Client: The target is a bacterial DUF4242 domain-containing protein.

Target sequence: MPRYVVERDLPDAGKLSSSDLQGISQKSCDVLEQLGPKVQWVESYVTDDKVYCVYISPDETLIRKHAELGEFPVTSIKEVKTIIDPTTAE

Starting antibody Fv: VH: EVQLVESGGGLVQPKGSLKLSCAASGFTFSDSLMNWVRQAPGKGLEWVARIEDEIVNYATYYADSVKDRFTISRDDSQSMLYLQMNNLKTEDTAMYYCVRTSVEENPSGLYPFMKYWGQGTLVTVSA VL: DIQMTQSTSSLSASLGDRVTISCRASQDVIIFLNWYQQKPDGTVKVLIYYISTLDSGVPSRFSGSGSGTDYSLTISNLEQEDIATYFCQQTFKFPWTFGGGTKLEIK

Consultant: None of these binders has been made or tested, so every structure and binding effect here is a prediction.

Client: Numbering sequentially along each chain, with H: for heavy, L: for light and no prefix for the target, what does H:L110R in CDR-H3 do?

Consultant: By the model, this variant is about as likely to bind as the start, which stays the best design so far. Leucine rests against target residues R64 and V74, and its backbone hydrogen bonds to that of V74. Arginine keeps that bond and the R64 contact, but gives up packing with V74 and brings two positive charges together. Those apparent drawbacks seem to be tolerated.

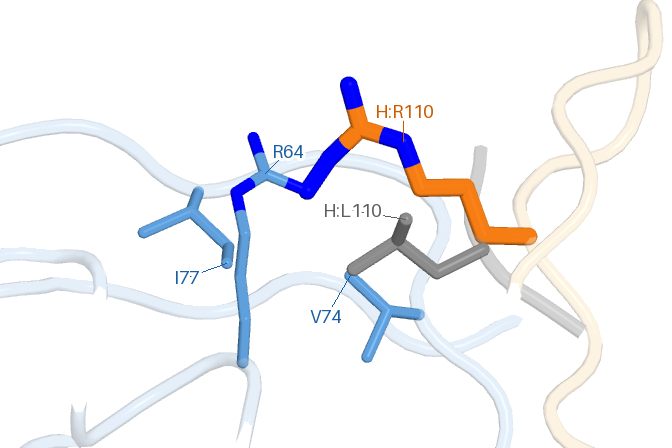
H:L110R beside target R64, V74 and I77, with the old side chain gray, the new one orange and the target's residues blue. The close-ups each come from a single predicted structure, whose polar contacts are dashed; some don't hold up in repeat predictions, and the text doesn't count them.

Client: What about H:E52N in CDR-H2?

Consultant: The model rates it more likely to bind, making it the best design so far. Asparagine still lies against L69 but lacks glutamate's hydrogen bond to Q34, and H:R50 loses its bond to the L69 backbone. These contacts don't explain the gain. Removing a negative charge may help on a surface that carries the acidic E68 and E71.

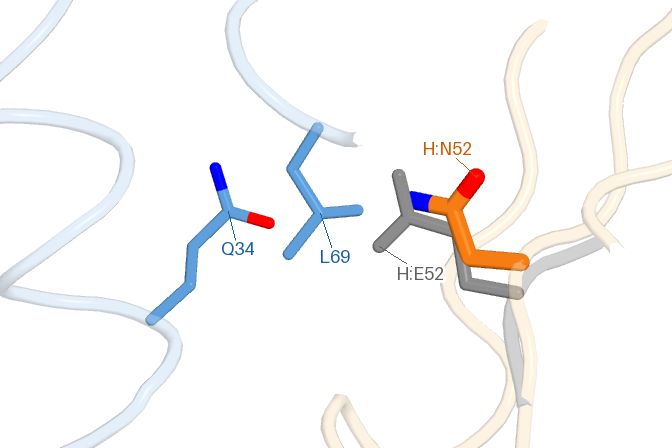
H:E52N with target Q34 and L69.

Client: Suppose H:N52G is combined with H:L110Y.

Consultant: That variant is less likely to bind, by the model, and is dropped. Glycine has no side chain to replace asparagine's contact with L69, and the salt bridge from H:R50 to E71 disappears. Tyrosine keeps leucine's V74 contacts, packs against R64, A67 and E68, and hydrogen bonds to E68 and the R64 backbone. Extra contacts at one site thus need not improve the whole, though neither change can be blamed alone.

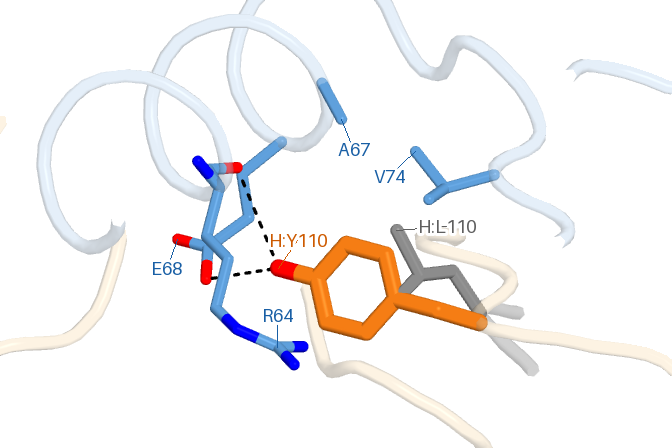
H:L110Y among target R64, A67, E68 and V74.

Client: How do H:V103I and H:S108R, both in CDR-H3, fare?

Consultant: They make the design much less likely to bind in the prediction, so neither stays. Isoleucine meets E68 just as valine does. Serine only grazes V74, T75 and S76, whereas arginine forms a salt bridge with D9. Elsewhere, H:N52 loses L69 and several light-chain contacts shift. The larger side chains may disturb the overall fit, but the contacts don't clearly explain so large a drop.

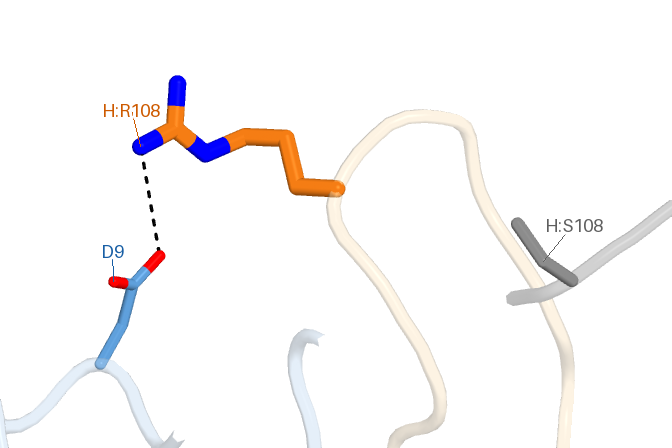
H:S108R with target D9, the old binder laid onto the new pose.

Client: And H:I55N in CDR-H2 with H:E105T in CDR-H3?

Consultant: By the model, this variant is far less likely to bind, and it is set aside. Isoleucine lies along K65, while asparagine contacts T61 instead. Glutamate's faint contact with R64 has no steady counterpart in threonine. H:R50 also loses its salt bridge, H:N52 loses L69 and H:V56 loses Q34. Lysine's long hydrocarbon stem plausibly prefers a nonpolar neighbour, although the two changes aren't separated.

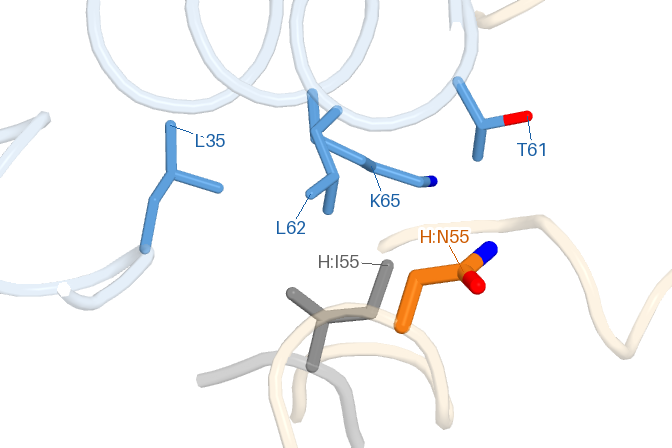
H:I55N near target L35, T61, L62 and K65.

Client: What happens with H:N57S in CDR-H2 and L:T91V in CDR-L3?

Consultant: The predicted likelihood of binding is about the same, so the best design so far still carries only H:E52N. Neither residue at H:57 touches the target steadily. Valine at L:91 adds packing against E71 and retains the hydrogen bond to K27, which uses the binder's backbone and so doesn't need threonine's hydroxyl.

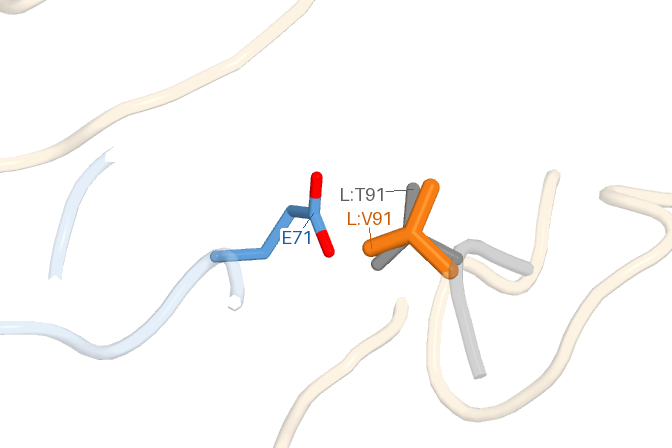
L:T91V beside target E71.

Client: How about H:D53Q in CDR-H2 together with L:S52N in CDR-L2?

Consultant: Binding becomes much less likely, by the model, and both are discarded. Aspartate packs against K65 and forms a salt bridge with it. Neutral glutamine hydrogen bonds to E68 instead, and H:I55 also loses K65. The light-chain change removes only a glancing contact with P11. The lost hold on K65 is the likelier cause, though that is an inference from a paired change.

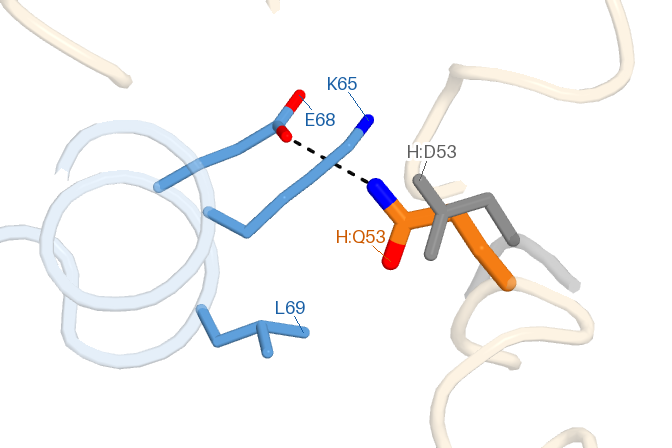
H:D53Q with target K65, E68 and L69.

Client: What do L:F32W in CDR-L1 and L:W96Y in CDR-L3 do?

Consultant: Together they give a variant that is more likely to bind, by the model, and both join the best design so far. Phenylalanine at L:32 touches K27, E71 and F72. Tryptophan keeps K27 and F72, reaches I24 with its larger ring, and has an NH that can supply the new hydrogen bond to the E71 backbone. Tyrosine at L:96 preserves packing against E71 and adds a hydrogen bond to it, and L:T91 gains one too.

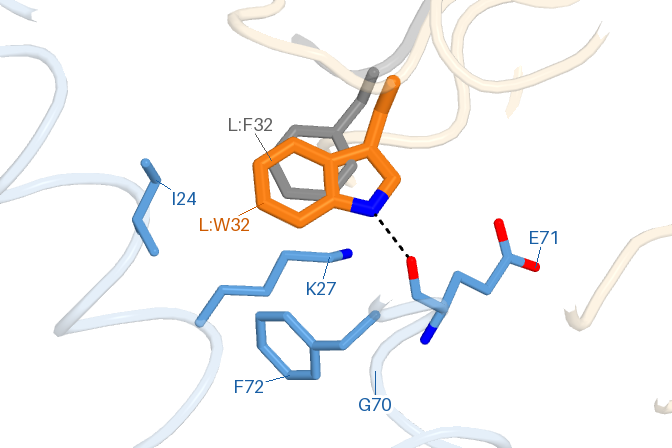
L:F32W among target I24, K27, G70, E71 and F72.

Client: Take H:L110P with L:I30W in CDR-L1.

Consultant: The model finds that pair far less likely to bind, so it isn't kept. Proline contacts A67, E68 and V74, but has no backbone NH and loses leucine's backbone bond to V74. Its neighbours H:Y111 and H:P112 lose P73 and E68 respectively, and H:R50 loses its salt bridge. Tryptophan keeps isoleucine's contacts with D20 and I24 but not G23. A distorted CDR-H3 is plausible, though bulk at L:30 could contribute.

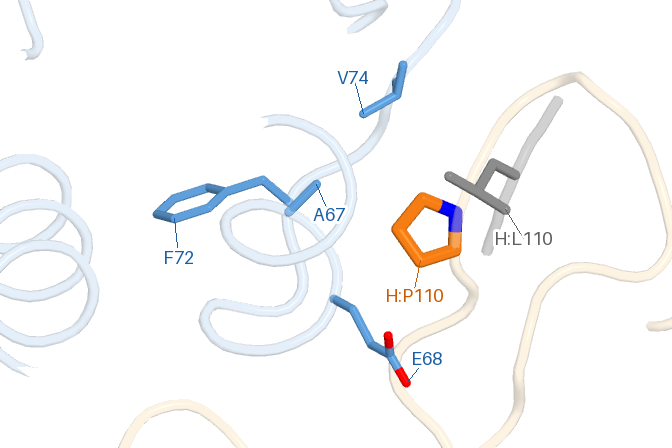
H:L110P with target A67, E68, F72 and V74, the old binder laid onto the new pose.

Client: What if L:W32F restores phenylalanine while L:Y96 stays?

Consultant: The variant is less likely to bind, by the model, so tryptophan remains. Phenylalanine still meets K27 and F72, but both the I24 contact and the bond to the E71 backbone go. This single change shows that tryptophan contributes in its own right, probably through its reach and its hydrogen bond donor.

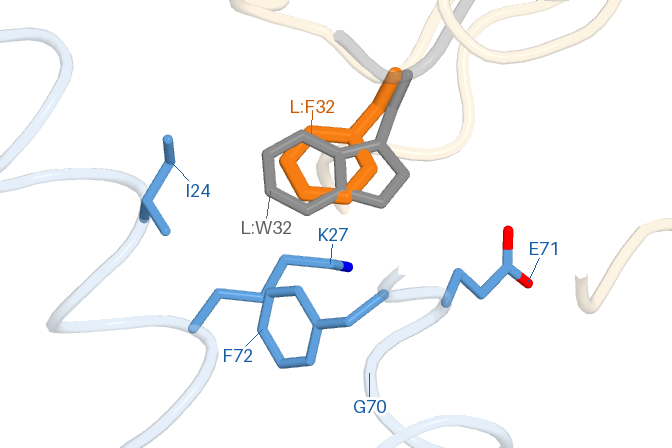
L:W32F among target I24, K27, G70, E71 and F72.

Client: And H:G109R in CDR-H3?

Consultant: Binding is predicted to be about as likely as before, and glycine stays. Glycine skims V74 and T75, and arginine merely brushes those two and D9. Although H:L110 gains contacts with A67 and E68, the new side chain apparently finds room without finding a firm partner.

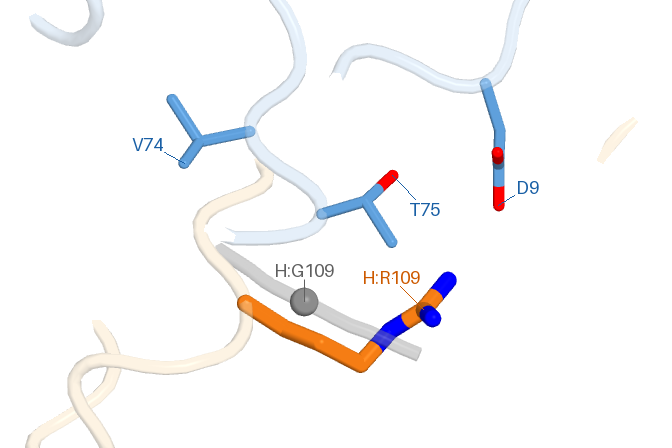
H:G109R near target D9, V74 and T75.

Client: What does L:T91V do by itself, now that L:W32 and L:Y96 are present?

Consultant: It leaves the modelled likelihood of binding essentially unchanged, so threonine is retained. Valine loses the hydrogen bond to E71 but keeps the packing there and the backbone bond to K27. The two residues have similar shapes, and both variants with this change suggest that the hydroxyl is dispensable.

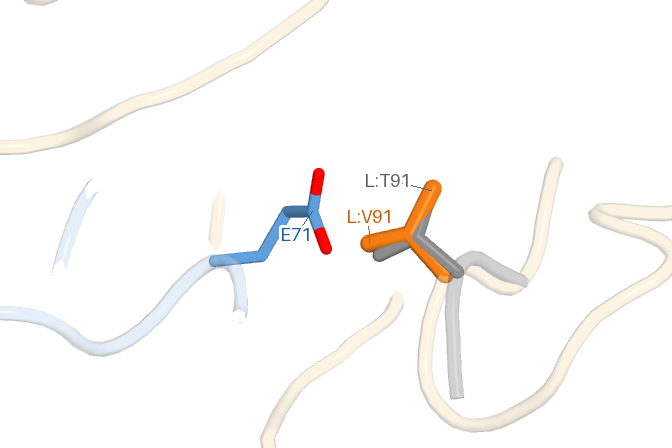
L:T91V next to target E71.

Client: How does L:D28T with L:W32R, both in CDR-L1, turn out?

Consultant: It is much less likely to bind, by the model, and neither change is adopted. Threonine removes a negative charge near D20 and hardly touches that residue. Arginine keeps tryptophan's F72 contact and its bond to the E71 backbone, but loses I24 and K27, while L:T91 loses its bond to K27. A positive side chain may be a poor substitute for a broad ring beside this lysine, although its effect isn't isolated.

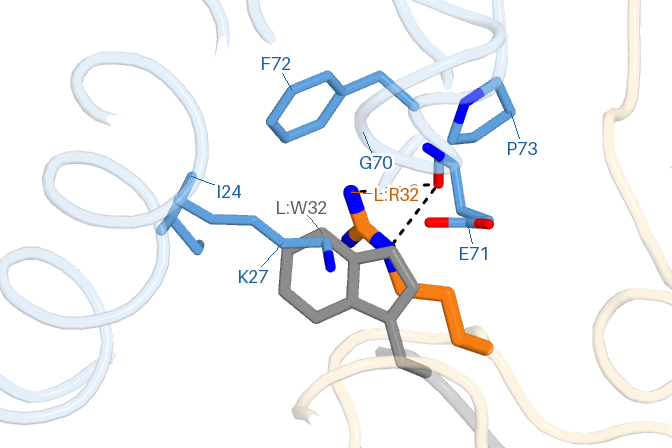
L:W32R among target I24, K27, G70, E71, F72 and P73.

Client: What about L:I31A in the same loop?

Consultant: With alanine, the model considers the design less likely to bind, so isoleucine stays. Isoleucine sits against the target's L10 and P73, whereas alanine scarcely reaches L10. This nonpolar patch, formed by two target loops, seems to need more than a methyl group to cover it.

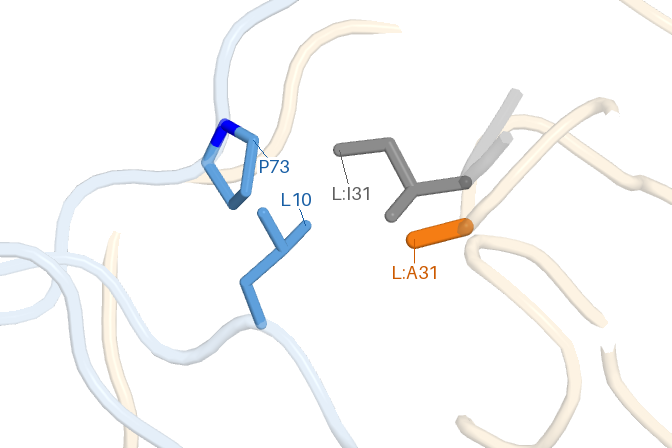
L:I31A with target L10 and P73.

Client: Suppose H:V56Q in CDR-H2 accompanies H:L110V.

Consultant: That makes binding far less likely in the model, and the best design so far stands. At H:56, valine contacts Q34 and L69, while glutamine contacts L35 and L69. At H:110, the shorter valine keeps the backbone bond but loses leucine's packing with R64 and V74. H:R50 loses its salt bridge, H:N52 loses L69 and H:I55 loses K65. The heavy chain appears to loosen broadly, and either change could be responsible.

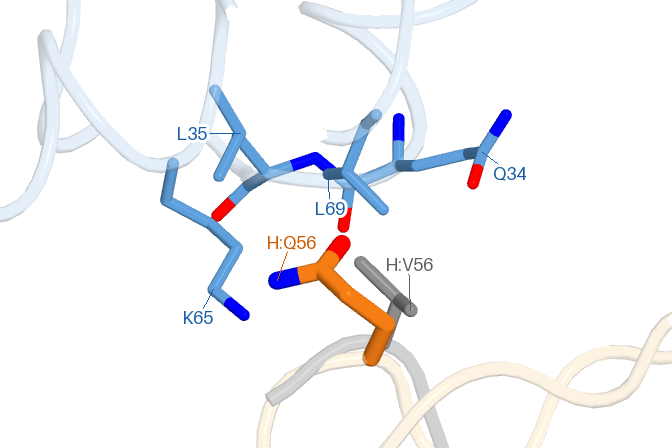
H:V56Q near target Q34, L35, K65 and L69.

Client: What comes of H:S102T in CDR-H3 with L:D28K in CDR-L1?

Consultant: This variant is more likely to bind, by the model, and becomes the best design so far. Aspartate at L:28 puts a negative charge close to D20, whereas lysine packs against D20 and forms a salt bridge. Neither serine nor threonine at H:102 has a steady target contact. Turning repulsion into attraction is the natural explanation, but an indirect effect of H:S102T can't be excluded.

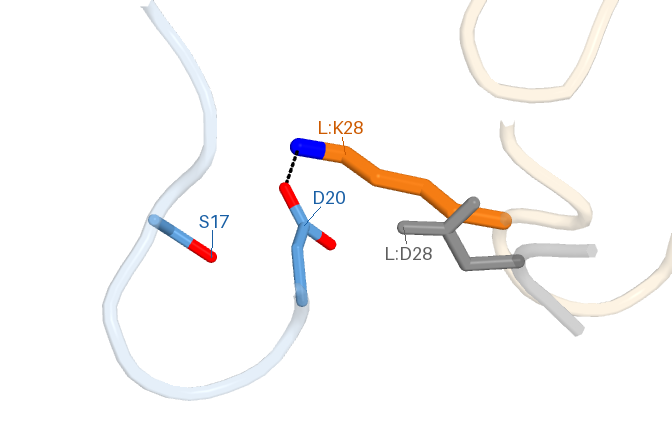
L:D28K with target S17 and D20.

Client: And L:I30P in CDR-L1 with L:F92Y in CDR-L3?

Consultant: The pair is predicted to be less likely to bind and isn't carried forward. Proline touches D20 and I24, as isoleucine does. Tyrosine keeps phenylalanine's contacts with G23 and K27 but loses I24. L:K28 and L:W32 gain hydrogen bonds, while H:R50 and H:N52 lose theirs to the L69 backbone and Q34, and H:V56 loses L35. Light-chain gains may come at the heavy chain's expense, with neither change singled out.

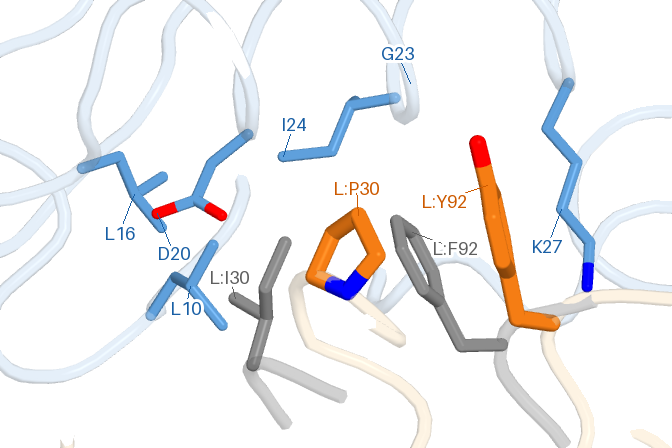
L:F92Y and L:I30P with target L10, L16, D20, G23, I24 and K27.

Client: Which design is best overall?

Consultant: It is the one carrying H:E52N, H:S102T, L:D28K, L:F32W and L:W96Y. By the model, it is far more likely to bind than the start, and its interface is predicted with confidence.

Final sequence: VH: EVQLVESGGGLVQPKGSLKLSCAASGFTFSDSLMNWVRQAPGKGLEWVARINDEIVNYATYYADSVKDRFTISRDDSQSMLYLQMNNLKTEDTAMYYCVRTTVEENPSGLYPFMKYWGQGTLVTVSA VL: DIQMTQSTSSLSASLGDRVTISCRASQKVIIWLNWYQQKPDGTVKVLIYYISTLDSGVPSRFSGSGSGTDYSLTISNLEQEDIATYFCQQTFKFPYTFGGGTKLEIK

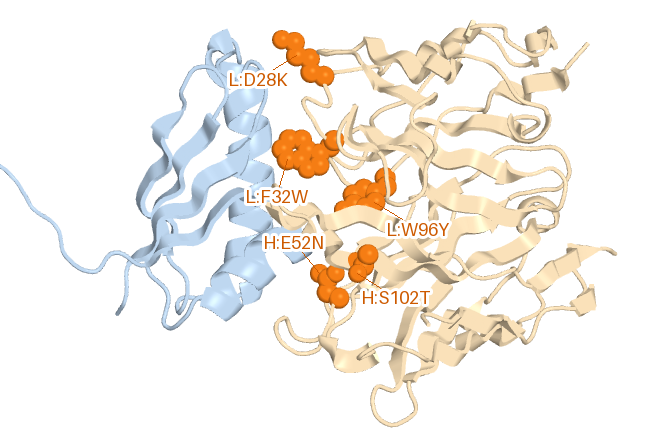
The whole final complex, with the target pale blue, the binder pale orange and side chains that differ from the start as orange spheres.

Client: What does this target want from a binder?

Consultant: On the light chain, the predictions favor tryptophan at L:32, covering I24, K27 and F72 while bonding to the E71 backbone, and a sizeable nonpolar residue at L:31 against L10 and P73. Single changes support both. Lysine at L:28, opposite D20, is favored as part of a pair.

On the heavy chain, they favor neutral asparagine over glutamate at H:52, beside L69. The best design also matches charges, with H:R50 facing E71, H:D53 facing K65 and H:E105 facing R64. Nonpolar H:I55 and H:V56 rest on the target's helices, and H:L110 combines packing with a backbone bond to V74. Arginine at H:109 or H:110 and valine at L:91 are tolerated without evident benefit.

The predictions argue against shrinking L:I31 or L:W32. Less certainly, since the evidence comes from pairs, they disfavor arginine at L:32, removing the charge at H:53, polar replacements at H:55 or H:56, and proline or valine at H:110. They favor preserving the existing contacts across both chains, because several variants gain a hydrogen bond or salt bridge locally yet lose contacts elsewhere and come out less likely to bind.